Side-chain replacements in a nanobody against a DUF2384 domain-containing protein

The target was a DUF2384 domain-containing protein from Acaryochloridaceae, with the sequence: MLNLPDSFDRFLTPEECAQIDQTLLPARDRFSIRIAVYSWRYLQEVSQGLGIGIAELQPQQIEDWLRQDSSLQANELADESFMDLFGRLLISSLVPLHKIAQQDSVEIEALTLPQIISWFENQVKATL

The starting nanobody, numbered sequentially like the target rather than by an antibody scheme, was: EVQLQASGGGFVQPGGSLRLSCAASGSISSANFVGWFRQAPGKEREFVSAIRIKGIEFSYYADSVKGRFTISRDNSKNTVYLQMNSLRAEDTATYYCAPQNPGSYGRDDAYWGQGTQVTVSS

Computed backbone of the complex, before any changes:
């Protein structure tokens, strides 16, 4: 589940992966952080391309962007099922990203990896 | 940050063509995309097209222009182009180009410059 198509090679850097793996969280929660960071990174590309903030993106704009993204379409594994799942993950990730940004009084684009990680760590603690 | 200058506008009949240019006055190395936007009198600025300028080339179009407009880049001239074909009256607007930077709120950015007027009228 952590393996995205190689044609989209900007999801996570090795340093970002290491920072997430250094948490003491269970694998399930570390996976959720990876998804949030992947989504945050990709949504920044969409935001930059469209010239609007991540907070202003509508689901249809994200879906339309994915449909036209040739860097994803060049990968055999990026079939219709994968693209549908990825689109849903991107859209659902807006909820936690909004909350993190509001908590720290910053725009979503200004978030840092430590802020995202810390939020998920706190969410896990609140459920224990 | 770098300013981009749009040029190439003019008067054209419906069905005609124009090619707009977007030239950088310096390095645009911090931007991942260059976008074309347009604003008609009394309307909000709207997205037209964008092209990735770093890494794998990727071009994206608003539905209203897909199939009629083509965005491209010429790295040797540090310039992005917008080829506009099959122009319609509703394409009449001032056209702007702008770099799209990480963390920028491009919708409010003064990087829009003066733009270039495109008028489609018989």
């Amino acid at each position: 589940m952590l393996n995205l198509p190689d044609s989209f090679d900007r999801f996570l850097t090795p340093e970002e992966c290491a920072q997430i793996d250094q948490t003491l969280l269970p694998a399930r929660d570390r996976f959720s952080i990876r998804i949030a960071v992947y989504s945050w990174r990709y949504l920044q590309e969409v935001s930059q391309g469209l010239g609007i903030g991540i907070a202003e993106l509508q689901p249809q704009q994200i879906e339309d962007w994915l449909r036209q993204d040739s860097s994803l379409q060049a990968n055999e594994l990026a079939d219709e099922s994968f693209m549908d799942l990825f689109g849903r993950l991107l859209i659902s990730s807006l909820v936690p990203l909004h909350k993190i940004a509001q908590q720290d009084s910053v725009e979503i684009e200004a978030l840092t990896l430590p802020q995202i990680i810390s939020w998920f760590e706190n969410q896990v603690k609140a459920t224990l | 940050e770098v300013q981009l200058q749009a040029s190439g506008g003019g008067f054209v009949q419906p069905g005609g063509s124009l090619r707009l240019s977007c030239a950088a006055s310096g390095s645009i190395s911090s931007a991942n995309f260059v976008g074309w936007f347009r604003q008609a009198p009394g309307k909000e600025r709207e997205f037209v097209s964008a092209i990735r300028i770093k890494g794998i080339e990727f071009s994206y179009y608003a539905d209203s222009v897909k199939g009629r407009f083509t965005i491209s880049r010429d790295n040797s001239k540090n310039t992005v182009y917008l080829q506009m074909n099959s122009l319609r009256a509703e394409d009449t607007a001032t056209y702007y180009c702008a770099p799209q930077n990480p963390g920028s709120y491009g919708r409010d950015d003064a990087y829009w410059g003066q733009g270039t007027q495109v008028t489609v009228s018989s």

All structures and effects on binding described here were predicted by computation, not measured.

The first round changed the nanobody's alanine 50 to threonine and glutamate 57 to tyrosine, both in CDR2. Ala50 had rested against target Gly49, while Glu57 grazed target Ser70. The pair was computed to be favorable and became the incumbent, the best design so far. Thr50 hydrogen-bonded to the target's Gly49 backbone and also reached its Trp65, whereas Tyr57 stayed peripheral. Threonine, with both a hydroxyl and a methyl group, was the likelier contributor, though it was not tested alone here.

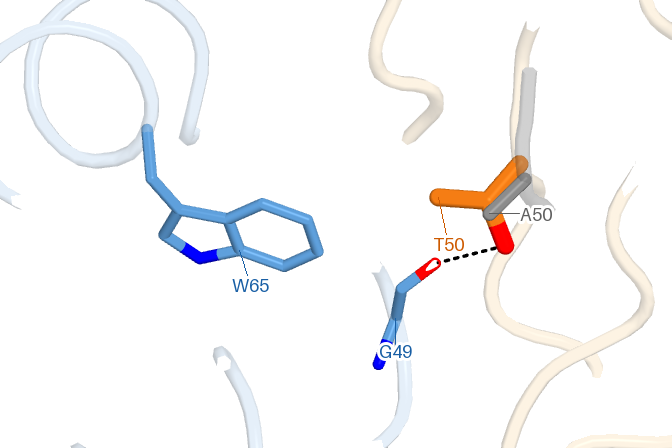
Alanine 50 to threonine beside target Gly49 and Trp65, with the old side chain gray, the new one orange and target residues blue. In every panel, a dashed line is a polar contact in that particular model; the discussion ignores those that don't recur across predictions.

Round two changed glycine 103 to histidine, at a CDR3 position without lasting target contact. The modelled interaction was essentially unchanged, and the incumbent stayed. His103 hydrogen-bonded to target Glu107, but the nanobody's Gln100 lost its bond to the backbone of target Gln48, perhaps cancelling the gain.

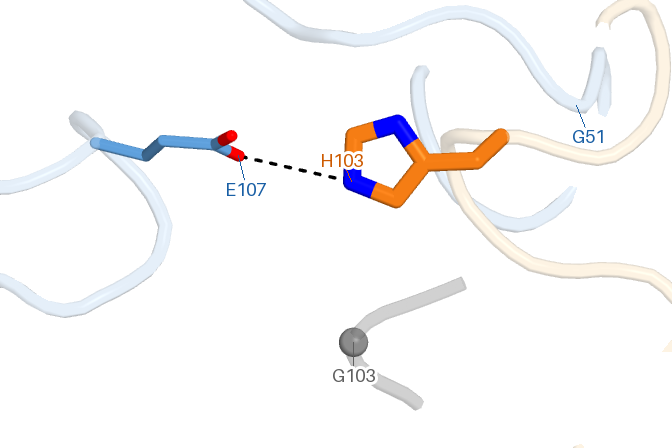
Glycine 103 to histidine near target Gly51 and Glu107, with the old binder laid onto the new pose.

Round three changed glutamine 100 to methionine in CDR3. The glutamine had lain against target Gln48 and bonded to its backbone. The modelled interaction got stronger, making this the incumbent. Met100 settled against target Leu50, and nanobody residues 103 and 104 formed backbone hydrogen bonds with target Gly51. A flexible nonpolar side chain probably suited the leucine and let the loop lie closer.

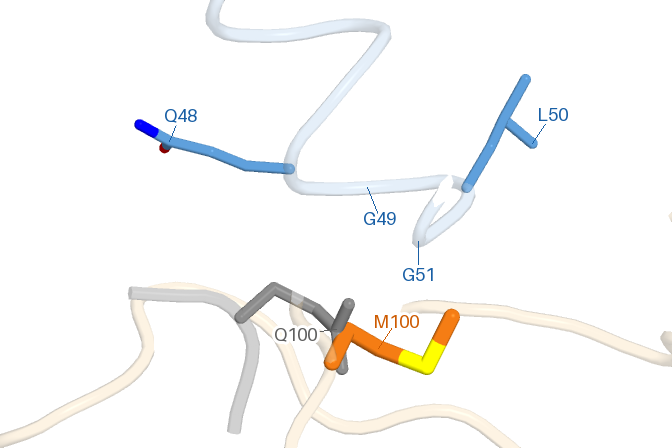
Glutamine 100 to methionine beside target Gln48, Gly49, Leu50 and Gly51.

Round four combined phenylalanine 33 to tryptophan in CDR1 with isoleucine 56 to glutamate, phenylalanine 58 to asparagine and serine 59 to glutamine in CDR2. On the target, Phe33 had touched Glu45, Gln48, Gly49 and Trp65, and Phe58 had touched Trp65, Gln68 and Asp69; the other two made only glancing contact. The set was computed to be favorable, and all four entered the incumbent. Trp33 covered the target's Gln48, Gly49 and Trp65, Asn58 hydrogen-bonded to its Asp69 and Ser70, and Glu56 and Gln59 remained marginal. A broader ring and an amide facing polar partners could both have helped.

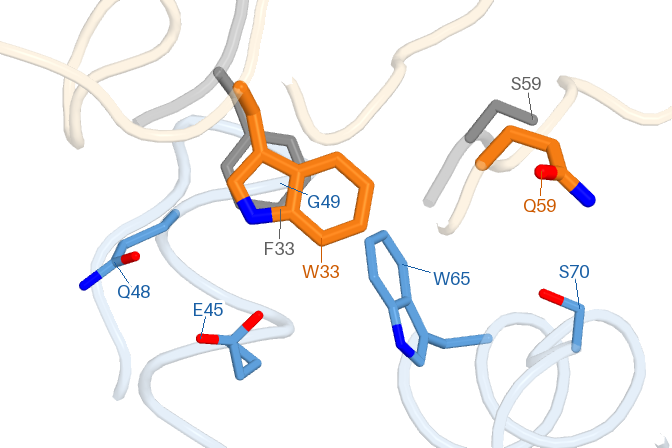
Phenylalanine 33 to tryptophan and serine 59 to glutamine, with target Glu45, Gln48, Gly49, Trp65 and Ser70.

Round five returned threonine 50 to alanine, removing the side chain that bonded to target Gly49 and touched Trp65. This was computed to be strongly unfavorable, and no reliable binding arrangement emerged. Alanine had been tolerated in the starting design, so the remodelled interface appeared to have come to depend on threonine.

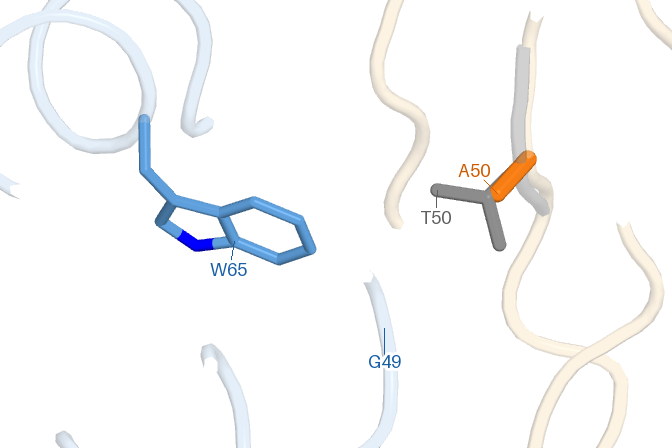
Threonine 50 to alanine near target Gly49 and Trp65, with the variant laid onto the earlier pose.

Round six changed threonine 50 to arginine, asparagine 58 to aspartate, asparagine 101 to arginine and glycine 103 to arginine. Thr50 had bonded to the target's Gly49, Asn58 to its Asp69 and Ser70, and Gly103 to its Gly51, which Asn101 only brushed. The modelled interaction got much weaker, and the nanobody could not be placed with confidence. Crowding at position 50 or repulsion between Asp58 and target Asp69 might have been responsible.

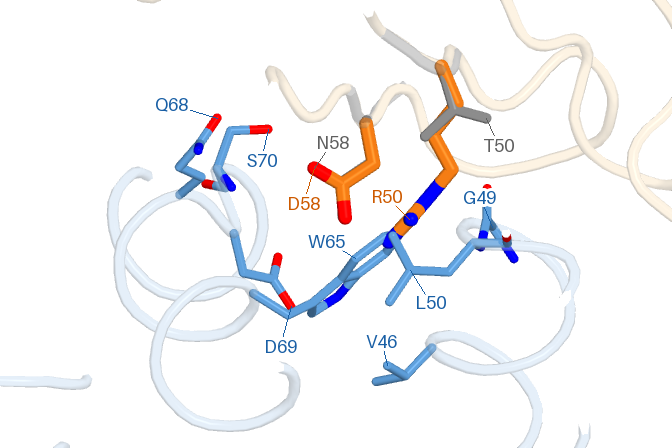
Threonine 50 to arginine and asparagine 58 to aspartate near target Gly49, Trp65, Asp69 and Ser70, laid onto the earlier pose.

Round seven changed tryptophan 33 to leucine, where the ring had covered target Gln48, Gly49 and Trp65. The replacement was computed to be strongly unfavorable. Leu33 reached only Gln48, and the nanobody moved, losing hydrogen bonds from Asn32 to target Gln48 and from Asn58 to target Asp69. This patch seemed to need a broad, flat side chain.

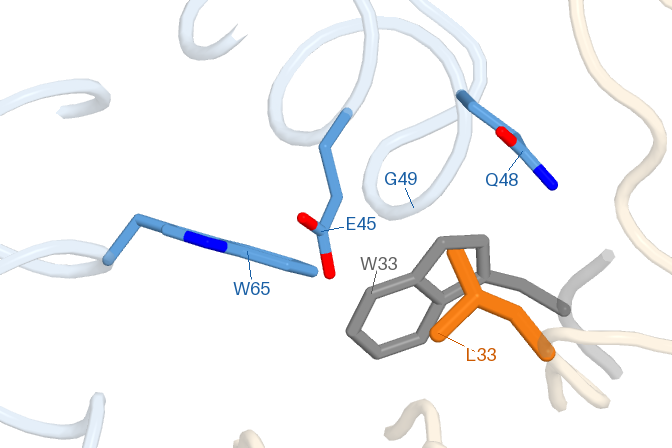
Tryptophan 33 to leucine beside target Glu45, Gln48, Gly49 and Trp65.

Round eight combined threonine 50 to tryptophan, glutamate 56 to asparagine, serine 104 to glycine and tyrosine 105 to glutamate. Thr50 had held the target's Gly49 and Trp65, while the others skimmed its Ser71, Gly51, and Leu50 and Ile52, respectively. A far weaker modelled interaction followed, with no dependable complex. Tryptophan was plausibly too bulky for threonine's place, though the other replacements may have contributed.

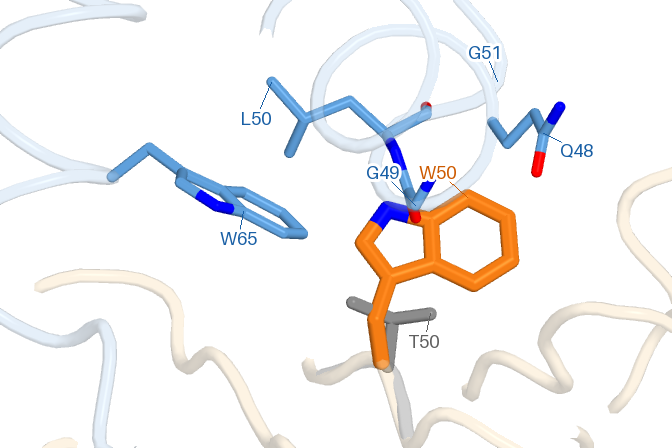
Threonine 50 to tryptophan near target Gln48 to Gly51 and Trp65, laid onto the earlier pose.

Round nine changed proline 102 to leucine, at a CDR3 position lightly touching target Ser47 and Gly51 to Gly53. The effect was computed to be neutral, and the replacement was not kept. Leu102 and the nanobody's Tyr105 both leaned on target Ile52, while a hydrogen bond to target Ser70 passed from Asn58 to Gln59. Extra nonpolar contact at this edge apparently added little.

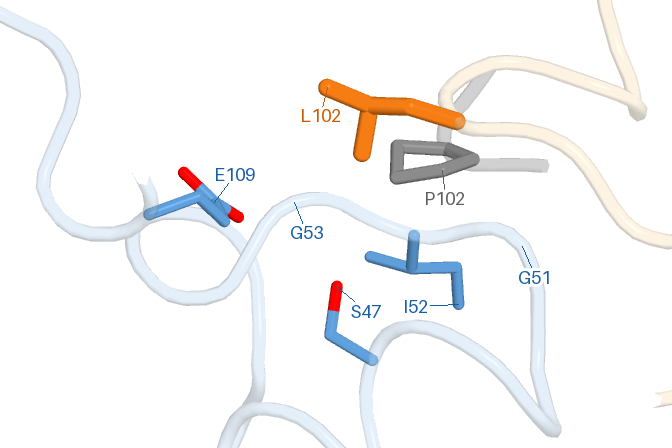
Proline 102 to leucine beside target Ser47, Gly51, Ile52, Gly53 and Glu109.

Round ten paired asparagine 32 to aspartate in CDR1 with tyrosine 105 to phenylalanine. Asn32 had hydrogen-bonded to target Gln48, and Tyr105 had grazed target Leu50 and Ile52. The pair was computed to be highly unfavorable and yielded no trustworthy placement. Exchanging a hydrogen-bond donor for a negative charge was a possible cause, but could not be separated from the loss of the tyrosine hydroxyl.

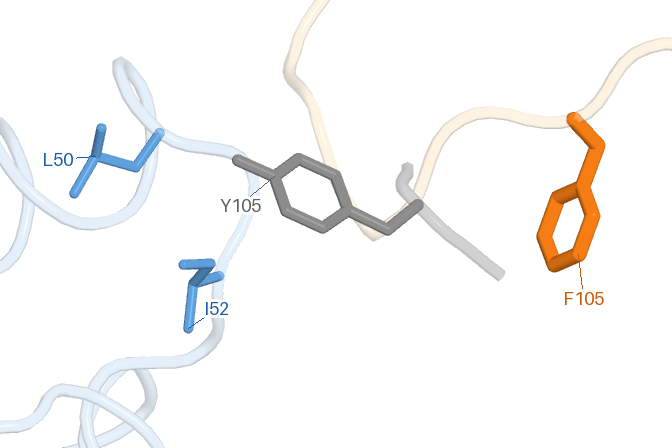
Tyrosine 105 to phenylalanine near target Leu50 and Ile52, laid onto the earlier pose.

Round eleven changed tryptophan 33 to phenylalanine, glutamate 56 to glycine, methionine 100 to arginine and proline 102 to alanine. Trp33 had covered the target's Gln48, Gly49 and Trp65, and Met100 its Leu50; the other two were peripheral. The modelled interaction got much weaker. Phe33 kept the same partners, but Arg100 turned to target Gln48, and the displaced nanobody lost its bonds from Gly103 to target Gly51 and from Asn58 to target Ser70. Arginine was probably a poor partner for the leucine, although no replacement was isolated.

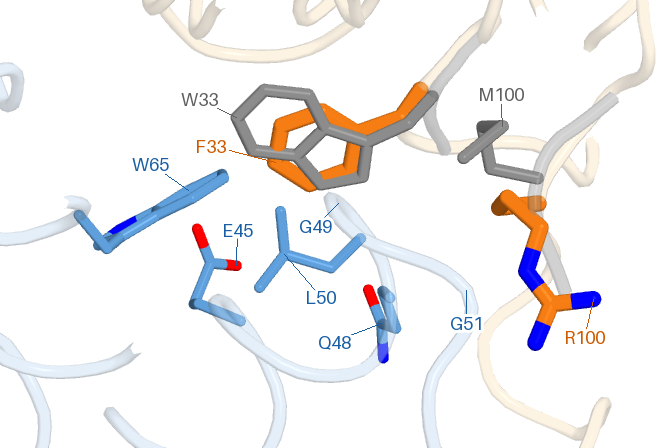
Tryptophan 33 to phenylalanine and methionine 100 to arginine, with target Glu45, Gln48 to Gly51 and Trp65.

Round twelve combined tryptophan 33 to phenylalanine, asparagine 58 to phenylalanine, methionine 100 to asparagine and glycine 106 to alanine. The first three had engaged the target around Gly49, Ser70 and Leu50, respectively, while Gly106 had no regular partner. This set was computed to be unfavorable. Both phenylalanines regained their earlier contacts, Ala106 stayed clear of the target, and Asn100 only brushed its Gln48 and Gly51. The nanobody shifted and Gly103 lost its backbone bond, consistent with methionine helping to seat CDR3.

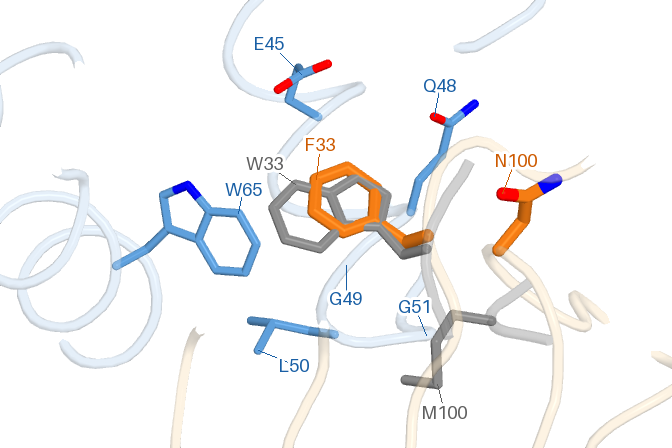
Tryptophan 33 to phenylalanine and methionine 100 to asparagine, with target Glu45, Gln48 to Gly51 and Trp65.

Round thirteen changed arginine 52 to leucine in CDR2, asparagine 58 to arginine, glutamine 59 to glutamate and tyrosine 105 to phenylalanine. Arg52 had formed a salt bridge with the target's Glu45 and Asn58 had bonded to its Asp69 and Ser70, whereas the others touched only lightly. The modelled interaction became far weaker. The nanobody docked differently, with Leu52 on target Gln68, Arg58 paired with target Asp64, and Phe105 on the patch Trp33 had covered. Removing two polar anchors together may have released the original orientation.

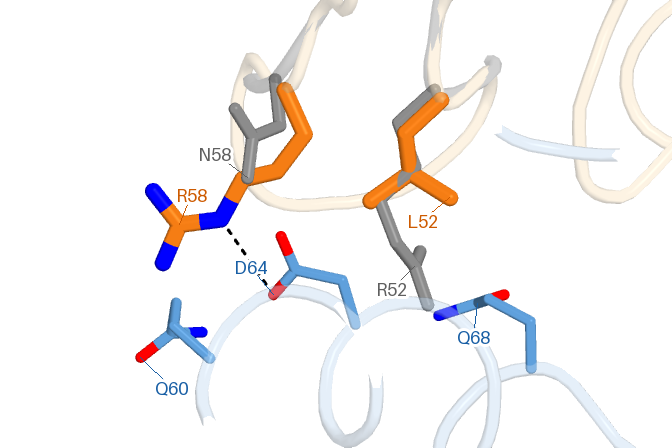
Asparagine 58 to arginine and arginine 52 to leucine near target Gln60, Asp64 and Gln68, with the old binder laid onto the new pose.

Round fourteen changed threonine 50 to proline, at the position bonded to target Gly49 and touching Trp65. This was computed to be very unfavorable. Pro50 retained both partners but not the hydrogen bond, and the nanobody shifted, costing Asn58 bonds to target Asp69 and Ser70. Nonpolar contact alone seemed insufficient, although proline might also have strained the backbone.

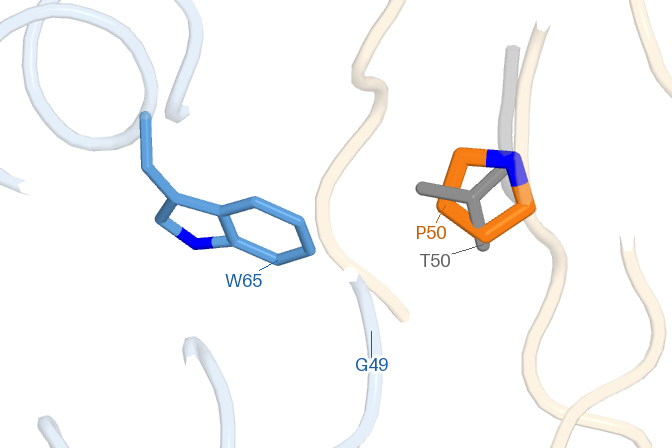
Threonine 50 to proline beside target Gly49 and Trp65.

Round fifteen changed proline 102 to arginine and glycine 103 to arginine. Pro102 had skimmed the target loop around Ile52, and Gly103 had bonded to target Gly51. The modelled interaction held about level, so the incumbent remained. Both arginines formed salt bridges with target Glu107, and Arg102 added backbone bonds to target Ile52 and Gly53. The contacts did not explain the absence of a gain, though exposed salt bridges often contribute little.

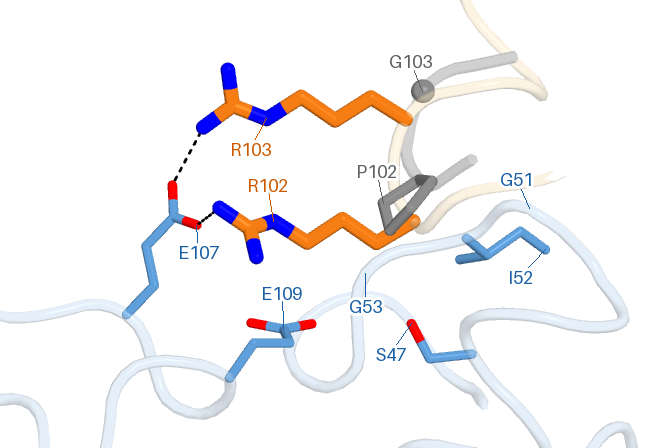
Proline 102 and glycine 103 to arginine, with target Ser47, Gly51 to Gly53, Glu107 and Glu109.

Round sixteen combined threonine 50 to histidine, arginine 52 to serine, tyrosine 57 to threonine and asparagine 101 to tyrosine. The first two had bonded to the target's Gly49 and Glu45, and the others had grazed its Ser70 and Gly51. The combination was computed to be strongly unfavorable, leaving the binding arrangement uncertain. Losing both the threonine and the salt bridge was a likely explanation.

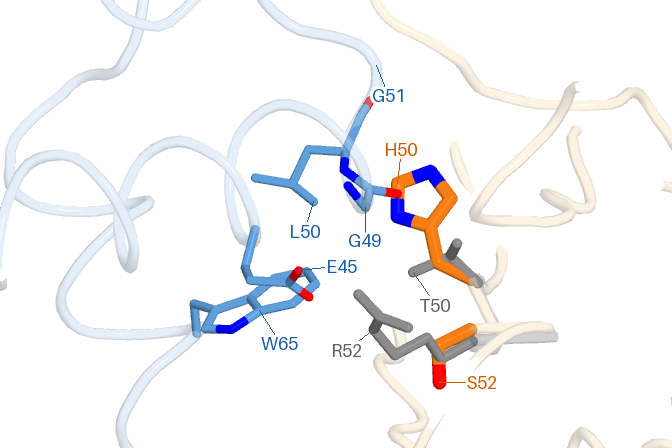
Threonine 50 to histidine and arginine 52 to serine near target Glu45, Gly49 and Trp65, laid onto the earlier pose.

Round seventeen paired threonine 50 to alanine with glutamine 59 to serine. Thr50 had engaged the target's Gly49 and Trp65, while Gln59 brushed its Gln68 and Ser70. The modelled interaction got much weaker, with no credible placement. Because the alanine replacement alone had done the same in round five, it probably sufficed here.

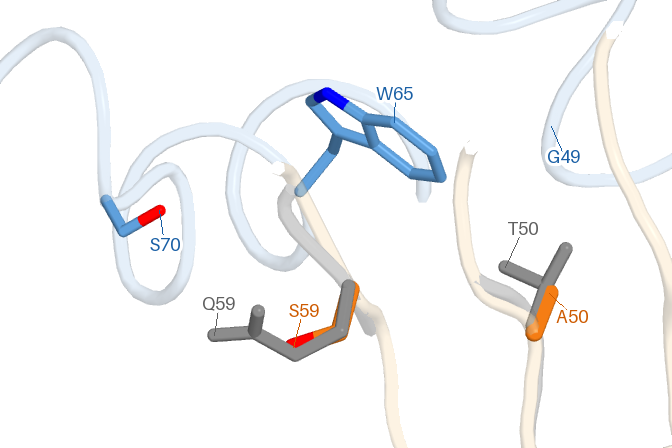
Threonine 50 to alanine and glutamine 59 to serine near target Gly49, Trp65 and Ser70, laid onto the earlier pose.

The best design overall was the incumbent from round four, which carried the replacements of rounds one, three and four. Its interface was predicted with confidence, and its modelled interaction was far stronger than at the start. Its sequence was: EVQLQASGGGFVQPGGSLRLSCAASGSISSANWVGWFRQAPGKEREFVSTIRIKGEYNQYYADSVKGRFTISRDNSKNTVYLQMNSLRAEDTATYYCAPMNPGSYGRDDAYWGQGTQVTVSS

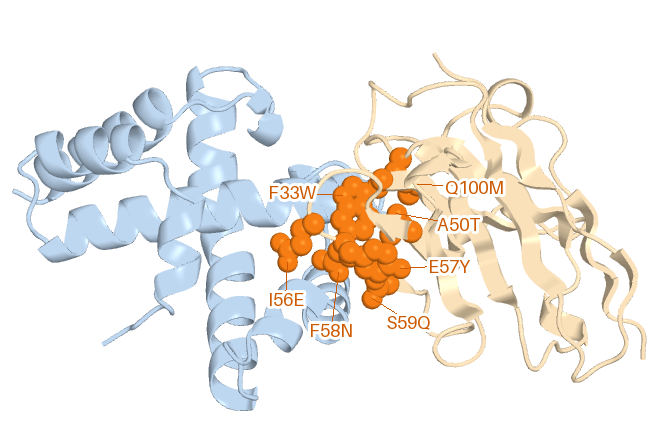
The final complex, with the target pale blue, the binder pale orange and side chains that differ from the start as orange spheres.

The predictions favored a binder centered on the target's Gln48, Gly49, Leu50 and Trp65. The clearest preferences were threonine at nanobody position 50 to bond with the Gly49 backbone, a broad aromatic ring at 33, and nonpolar methionine at 100 against Leu50. Support for the nanobody's polar anchors came only from combined replacements: Asn32 to target Gln48, Arg52 to target Glu45, and Asn58 to target Asp69 and Ser70. Framework Phe47 and Tyr60 also lay against target Leu50 but were never varied. The predictions disfavored alanine or proline at 50, leucine at 33, and combinations that put bulky residues at 50 or polar ones at 100, while added contacts from 102 and 103 brought no computed benefit.